Scientist: The target is the FAD assembly factor SdhE from Candidatus Endolissoclinum faulkneri: MTKALEARKKQLRYRSTHTGSKDTELILGQFANKHLESLGESDLDKYEHLLNIEHNLLYRLITNKKIPDKELDTSVLQMLRMLTLNCIK

The starting nanobody, numbered sequentially along its chain, is: EVQLVESGGGLVQAGGSLRLSCAASGFTISDAIAYWYRQAPGKEREWVAAINPDEFTAYADSVKGRFTISRDNSKNTVYLQMNSLKPEDTAVYYCNVDQWWNIPDVTSYWGQGTQVTVSS

This is the structural model for those sequences.
């Protein structure tokens, strides 16, 4: 693993736990702890994209309150939605 | 003692199919999230598929449409059906199961892996 990739993963891990909402931070934090180290660069791009969208929209997407646009309907979102069902129950 | 035992790996021609099994003993998978990972020689371990207790599934883009994860709680077993296999799918496949005690407390179990080799 290159130093650049390791630094990117470290930054994404920090962002996962500093989103400003407790429920969102729980879900994203668990995702990062479980999966971040095993994601390829394409999936890291998808995850970073999700972290960049507006917080309220992100919360509704990961808690199954909104059907995602095709651009956002990725493997990473599916993993987050699946984890939500275990974390918030 | 807790064990996860993978089976079903082997040598197969490109375009072929294999079904992997992951049998759990010493704990019950019905409340767990189950995963398949794979690791090719010289590469990082990568996530392949996941299934949760409600039968929701997720797949890595590289296998979507070709692989299917499933579970049989009566046999305490997780499966990975692999169709349209490619040489790029050659790897050791690992079963991983997360047992949730309290949110966020989780215990993670790993199998020893099964080799899948896809020849061109």

Colleague: Every structure and effect described here comes from computational prediction, not from measurement.

Scientist: Would swapping the starting design for the Y35G, A50S, F56N variant improve our binder?

Colleague: No, it is a predicted setback. The binder's Y35, in CDR1, lies against target K34 and H35, while A50 and F56, in CDR2, meet target M82 and L85 respectively. The variant cannot be placed reliably, but removing two aromatic rings and adding polar groups plausibly costs hydrophobic contact. The starting design stays the running best.

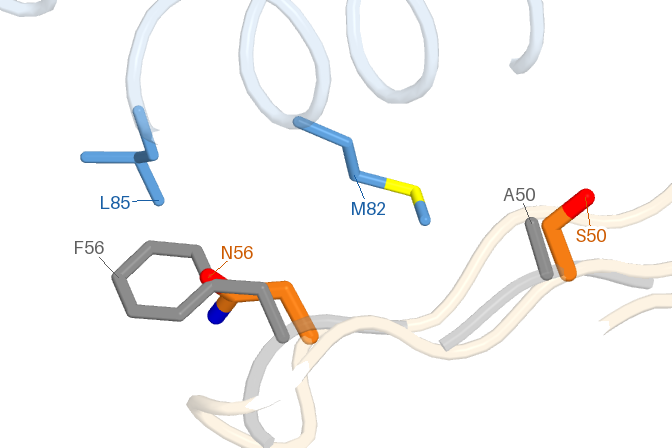
F56N and A50S near target M82 and L85, with old side chains gray, new ones orange and target residues blue. Dashes in these pictures mark polar contacts in a single prediction; only those that persist from model to model count as bonds in the text.

Scientist: Is the N96R, D98W variant a poorer binder than the running best?

Colleague: Yes, it is predicted to be far poorer. Both original CDR3 residues engage target K34, N96 through a hydrogen bond and D98 through a salt bridge. The new arrangement is uncertain, but losing a negative charge and adding a positive one beside a lysine is likely unfavorable.

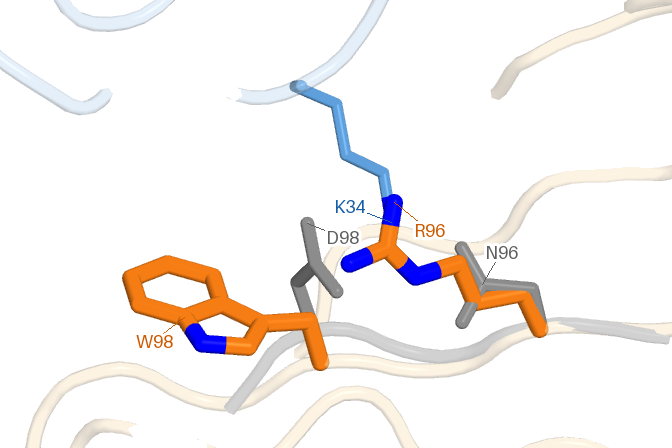
D98W and N96R beside target K34, overlaid on the earlier pose.

Scientist: Would N52M with F56I, both in CDR2, strengthen the binder's grip?

Colleague: No, the modelled grip weakens greatly. Binder N52 rests against target M82 and hydrogen-bonds to its backbone, a bond methionine cannot reproduce. Isoleucine also replaces the ring that meets target L85. Either loss could matter.

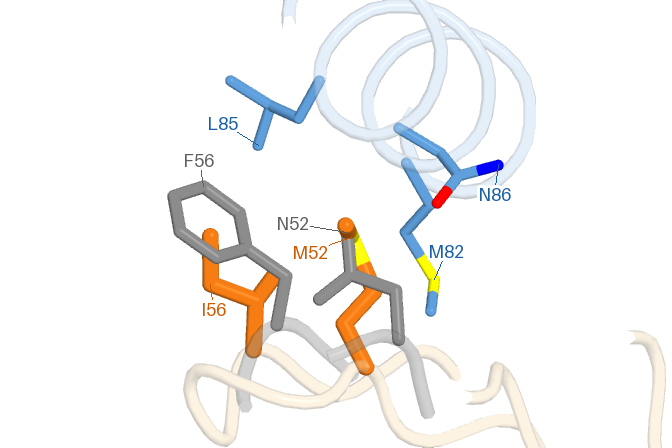
N52M and F56I with target M82, L85 and N86.

Scientist: Does I33L with Y35L, in CDR1, reduce how well the binder holds on?

Colleague: Yes, the predicted hold is much reduced. Binder I33 contacts target N86, and binder Y35 contacts target K34 and H35. Leucine is hydrophobic too, but it branches differently from isoleucine and lacks tyrosine's flat ring, so shape may matter here.

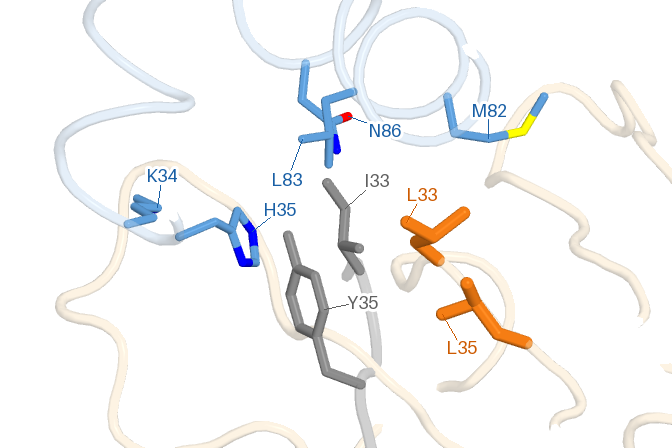
I33L and Y35L among target K34, H35, M82, L83 and N86.

Scientist: Should the A58Q, N96W variant be considered a downgrade?

Colleague: Yes, a large predicted downgrade. A58, in the binder's CDR2, only grazes target Q78 and M79, and glutamine puts a longer, polar chain there. Tryptophan replaces the small amide that bonds to target K34. Crowding or the lost bond could be responsible, but no dependable structure settles it.

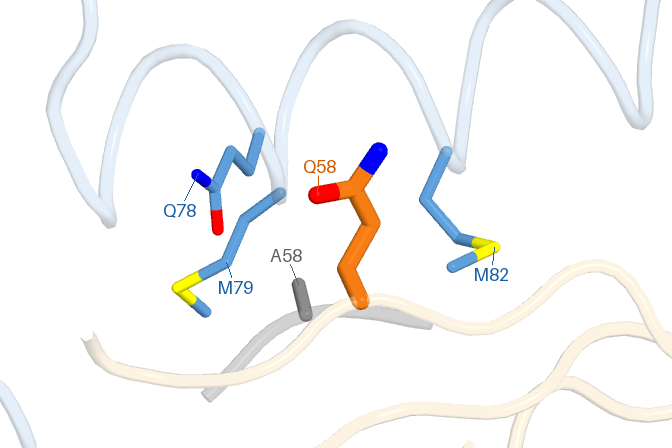
A58Q beside target Q78, M79 and M82.

Scientist: Would trading the running best for the A50V, A58D, W100L variant improve things?

Colleague: No, the computed setback is severe. The binder's W100, in CDR3, spans target Q30, L83 and N86, and leucine offers much less surface. Valine adds bulk against target M82, and aspartate brings a charge near target M79. Their effects cannot be separated.

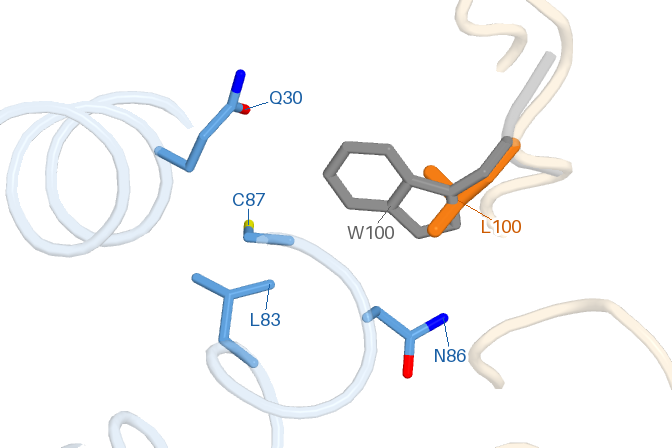
W100L with target Q30, L83, N86 and C87, overlaid on the earlier pose.

Scientist: Is the D31G, P53A, A58P variant a poorer binder?

Colleague: No, it is predicted to bind better and becomes the running best. Where alanine made only glancing contact, binder P58 sits against target Q78, M79 and M82. Binder Y35 also gains contact with target M82, and binder F56 with target Q78 and M82. G31, in CDR1, skims target N86 as aspartate did, while A53, in CDR2, loses its faint contact with that residue. The compact ring of P58 may fill space against the target helix, though it cannot be credited alone.

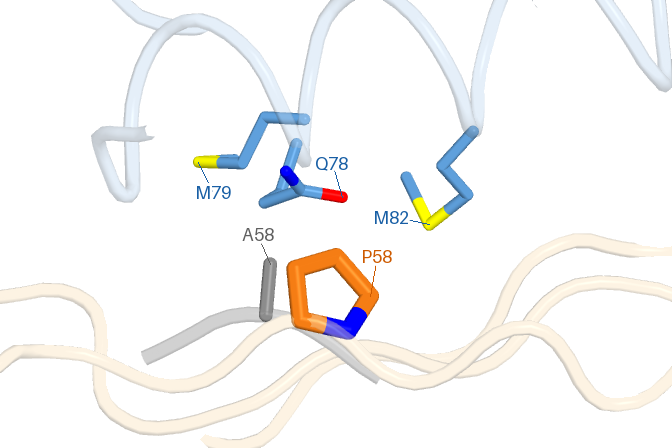
A58P with target Q78, M79 and M82.

Scientist: Would F56Y, P58M and Y59H together tighten the grip?

Colleague: No, the expected grip is far weaker. Binder F56 and P58 share the surface around target Q78 and M82, and the neighboring Y59 brushes target S75. An added hydroxyl and a flexible chain in place of proline may unsettle this stretch of CDR2, though the variant's position is unresolved.

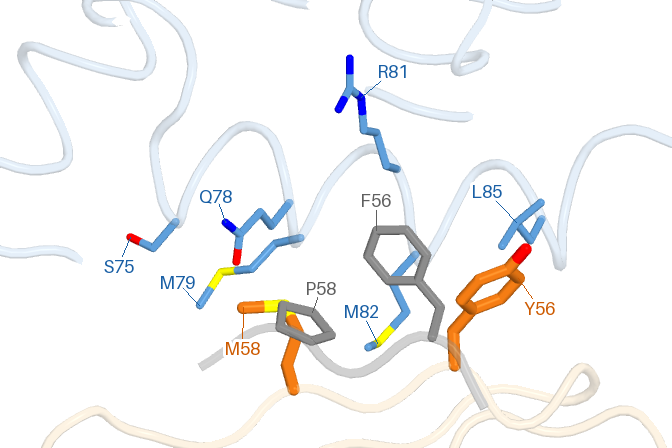
P58M and F56Y among target S75, Q78, M79, R81, M82 and L85.

Scientist: Does N52L with D54Y loosen the hold?

Colleague: Yes, the predicted hold drops sharply. Leucine resembles binder N52 in size, but its side chain cannot hydrogen-bond to the backbone of target M82. D54, also in CDR2, scarcely reaches target L85, and tyrosine there may add bulk that is hard to accommodate.

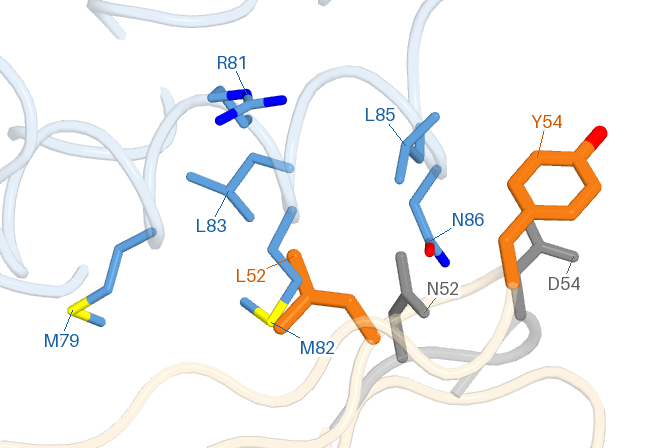
N52L and D54Y near target M82, L85 and N86, overlaid on the earlier pose.

Scientist: Is the Y35R, Y59F variant a downgrade from the running best?

Colleague: Yes, a steep one in the predictions. Binder Y35 now touches target K34, H35 and M82, so arginine would put a positive charge near both a lysine and a hydrophobic side chain. That seems a likelier cause than the lost hydroxyl at binder position 59, which hardly meets target S75, but neither is tested alone.

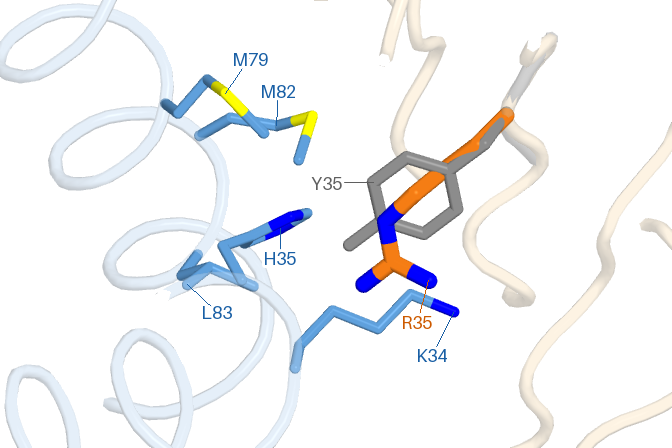
Y35R among target K34, H35, M79, M82 and L83, overlaid on the earlier pose.

Scientist: Would switching to the A50W, N96Y variant be an improvement?

Colleague: No, it is a major predicted setback. Binder A50 already reaches target M82 with just a methyl group, so tryptophan probably lacks room. Tyrosine at binder position 96 may also be too long to preserve the hydrogen bond to target K34.

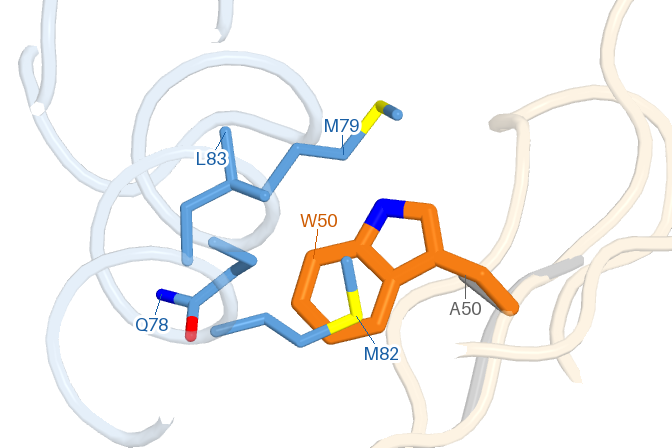
A50W with target Q78, M79, M82 and L83, overlaid on the earlier pose.

Scientist: Is the W100Y variant a poorer binder than the running best?

Colleague: No, it is a better binder by prediction, and the mutation is kept. In the running best, W100 leans on target Q30, whereas Y100 lies against target L83 and C87. In the binder's framework, Y37 gains a hydrogen bond to target H35 and contact with target S38, and the R45 backbone bonds to that serine. Binder N52 loses its bond to the backbone of target M82. As a lone mutation, W100Y earns the credit, perhaps because a smaller ring lets the whole binder settle differently.

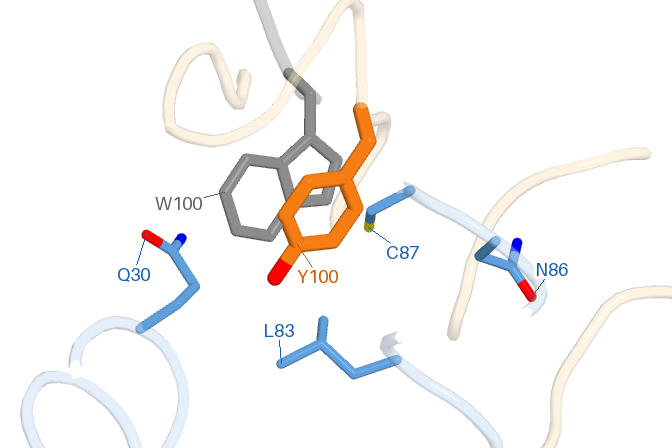
W100Y with target Q30, L83, N86 and C87.

Scientist: Would F56T, Y59N and D98W strengthen binding?

Colleague: No, computed binding is much weaker. Tryptophan removes the salt bridge from binder D98 to target K34, and threonine offers target M82 less hydrophobic surface than phenylalanine. Binder Y59 now bonds to target S75 through its backbone, so the effect of changing its side chain is harder to judge.

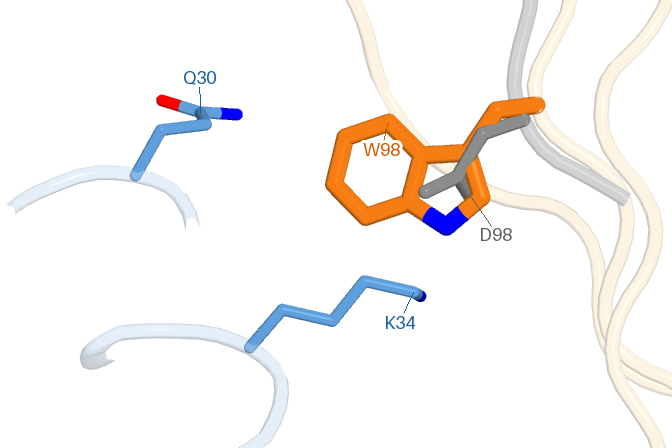
D98W near target Q30 and K34, overlaid on the earlier pose.

Scientist: Does F56L with D98E reduce the hold?

Colleague: No, the predicted hold becomes firmer, and both mutations carry forward. Binder L56 still meets target M82, and binder E98 keeps the contact and salt bridge with target K34. Each preserves the chemistry of its position, one hydrophobic and one acidic. Since the partners are unchanged, the contacts do not explain the gain.

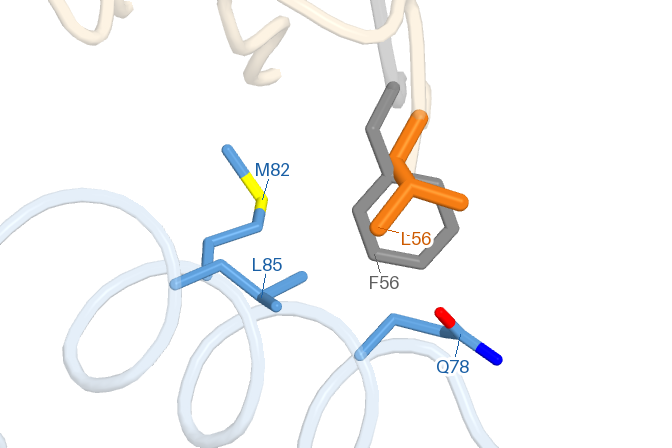
F56L beside target Q78, M82 and L85.

Scientist: Should we count the T57W, W101R variant as a downgrade?

Colleague: No, it is a predicted upgrade and the new running best. T57, in the binder's CDR2, has no consistent target contact, while W57 lightly brushes target Q78 and M82. In CDR3, R101 only skims target C87, as tryptophan did. Such marginal contacts leave the improvement unexplained.

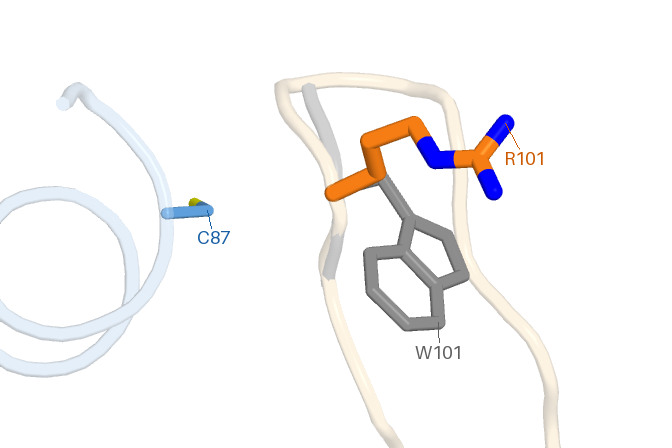
W101R beside target C87.

Scientist: Would replacing the running best with the P58W, N96Y, V106E variant improve it?

Colleague: No, the modelled setback is large. Binder P58 now nestles among target S75, Q78, M79 and M82, where tryptophan probably cannot fit. N96Y again removes the amide that bonds to target K34, and V106E adds a charge at a CDR3 position that just grazes target Q30.

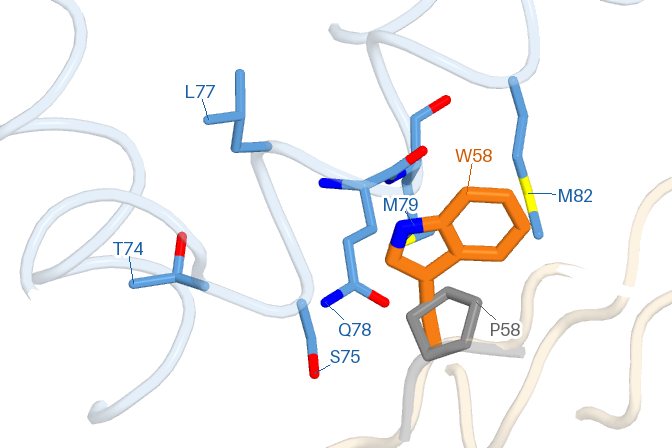
P58W among target S75, Q78, M79 and M82, overlaid on the earlier pose.

Scientist: Is the Y35L, Y100S variant a poorer binder?

Colleague: Yes, it is expected to be far poorer. Binder Y100 now hydrogen-bonds to target Q30 and lies against target Q30, L83 and C87. Serine keeps a hydroxyl but has neither the reach nor the ring. Leucine also takes away the aromatic face presented to target K34 and H35, so both patches probably suffer.

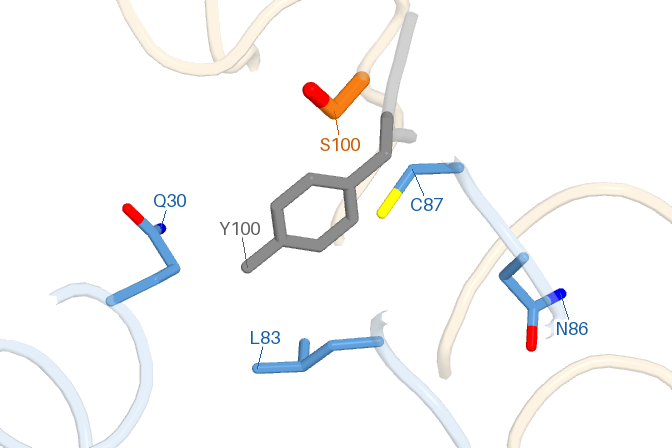
Y100S with target Q30, L83, N86 and C87, overlaid on the earlier pose.

Scientist: Would I33F with N52V strengthen the grip?

Colleague: No, the predicted grip weakens greatly. Binder I33 fits against target M82, L83 and N86, where phenylalanine may be too large. Binder N52 touches target M82 and now hydrogen-bonds to target N86, which valine's side chain cannot do.

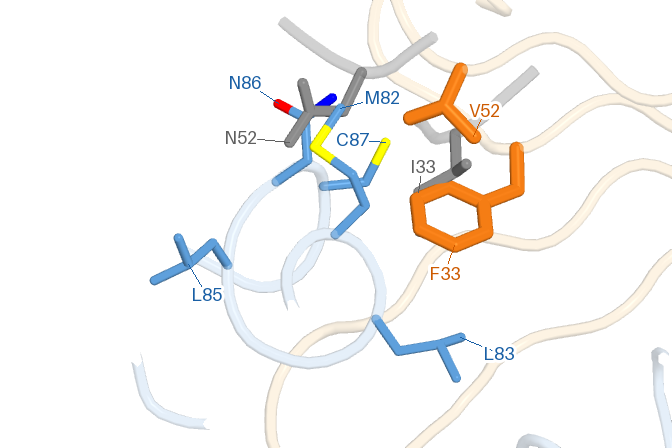
I33F and N52V with target M82, L83, L85, N86 and C87.

Scientist: Which design is best overall?

Colleague: The one carrying D31G, P53A, F56L, T57W, A58P, D98E, W100Y and W101R. It is predicted to bind far better than the start, with a confidently modelled interface: EVQLVESGGGLVQAGGSLRLSCAASGFTISGAIAYWYRQAPGKEREWVAAINADELWPYADSVKGRFTISRDNSKNTVYLQMNSLKPEDTAVYYCNVEQYRNIPDVTSYWGQGTQVTVSS

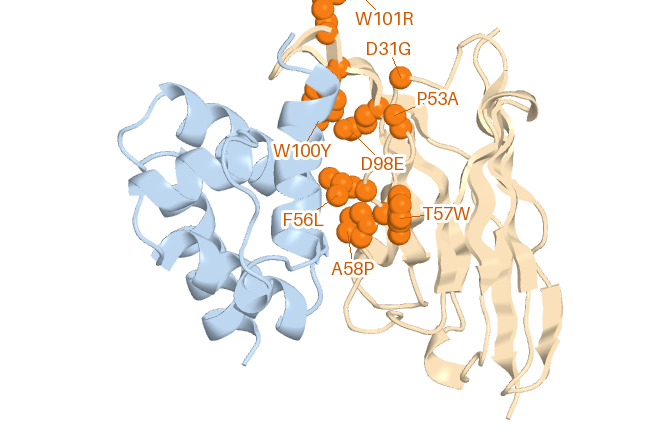
The whole final complex, with the target pale blue, the binder pale orange and side chains that differ from the start as orange spheres.

Scientist: What does this target want from a binder?

Colleague: Along the target helix from S75 to C87, the predictions favor closely fitting hydrophobic side chains: the binder's I33, A50, L56 and P58, all around target M82. They also favor the amide of binder N52, which bonds to target N86. Tyrosine is preferred over tryptophan at binder position 100, where it joins binder I103 in bridging target Q30, L83 and C87.

At target K34, they favor an aromatic ring at binder position 35, a small hydrogen-bonding amide at 96 and an acid at 98. The binder's framework also makes contacts, though no step tests them: Y37, R45 and W47 meet target S38, and binder D61 forms a salt bridge with target K46.

The predictions argue against large side chains at binder positions 33, 50, 58 and 96, hydrophobic replacements at 52, loss of the ring at 35 or 100, and positive charge or loss of the acid near target K34. Those warnings are inferences, because each comes from mutations made in combination.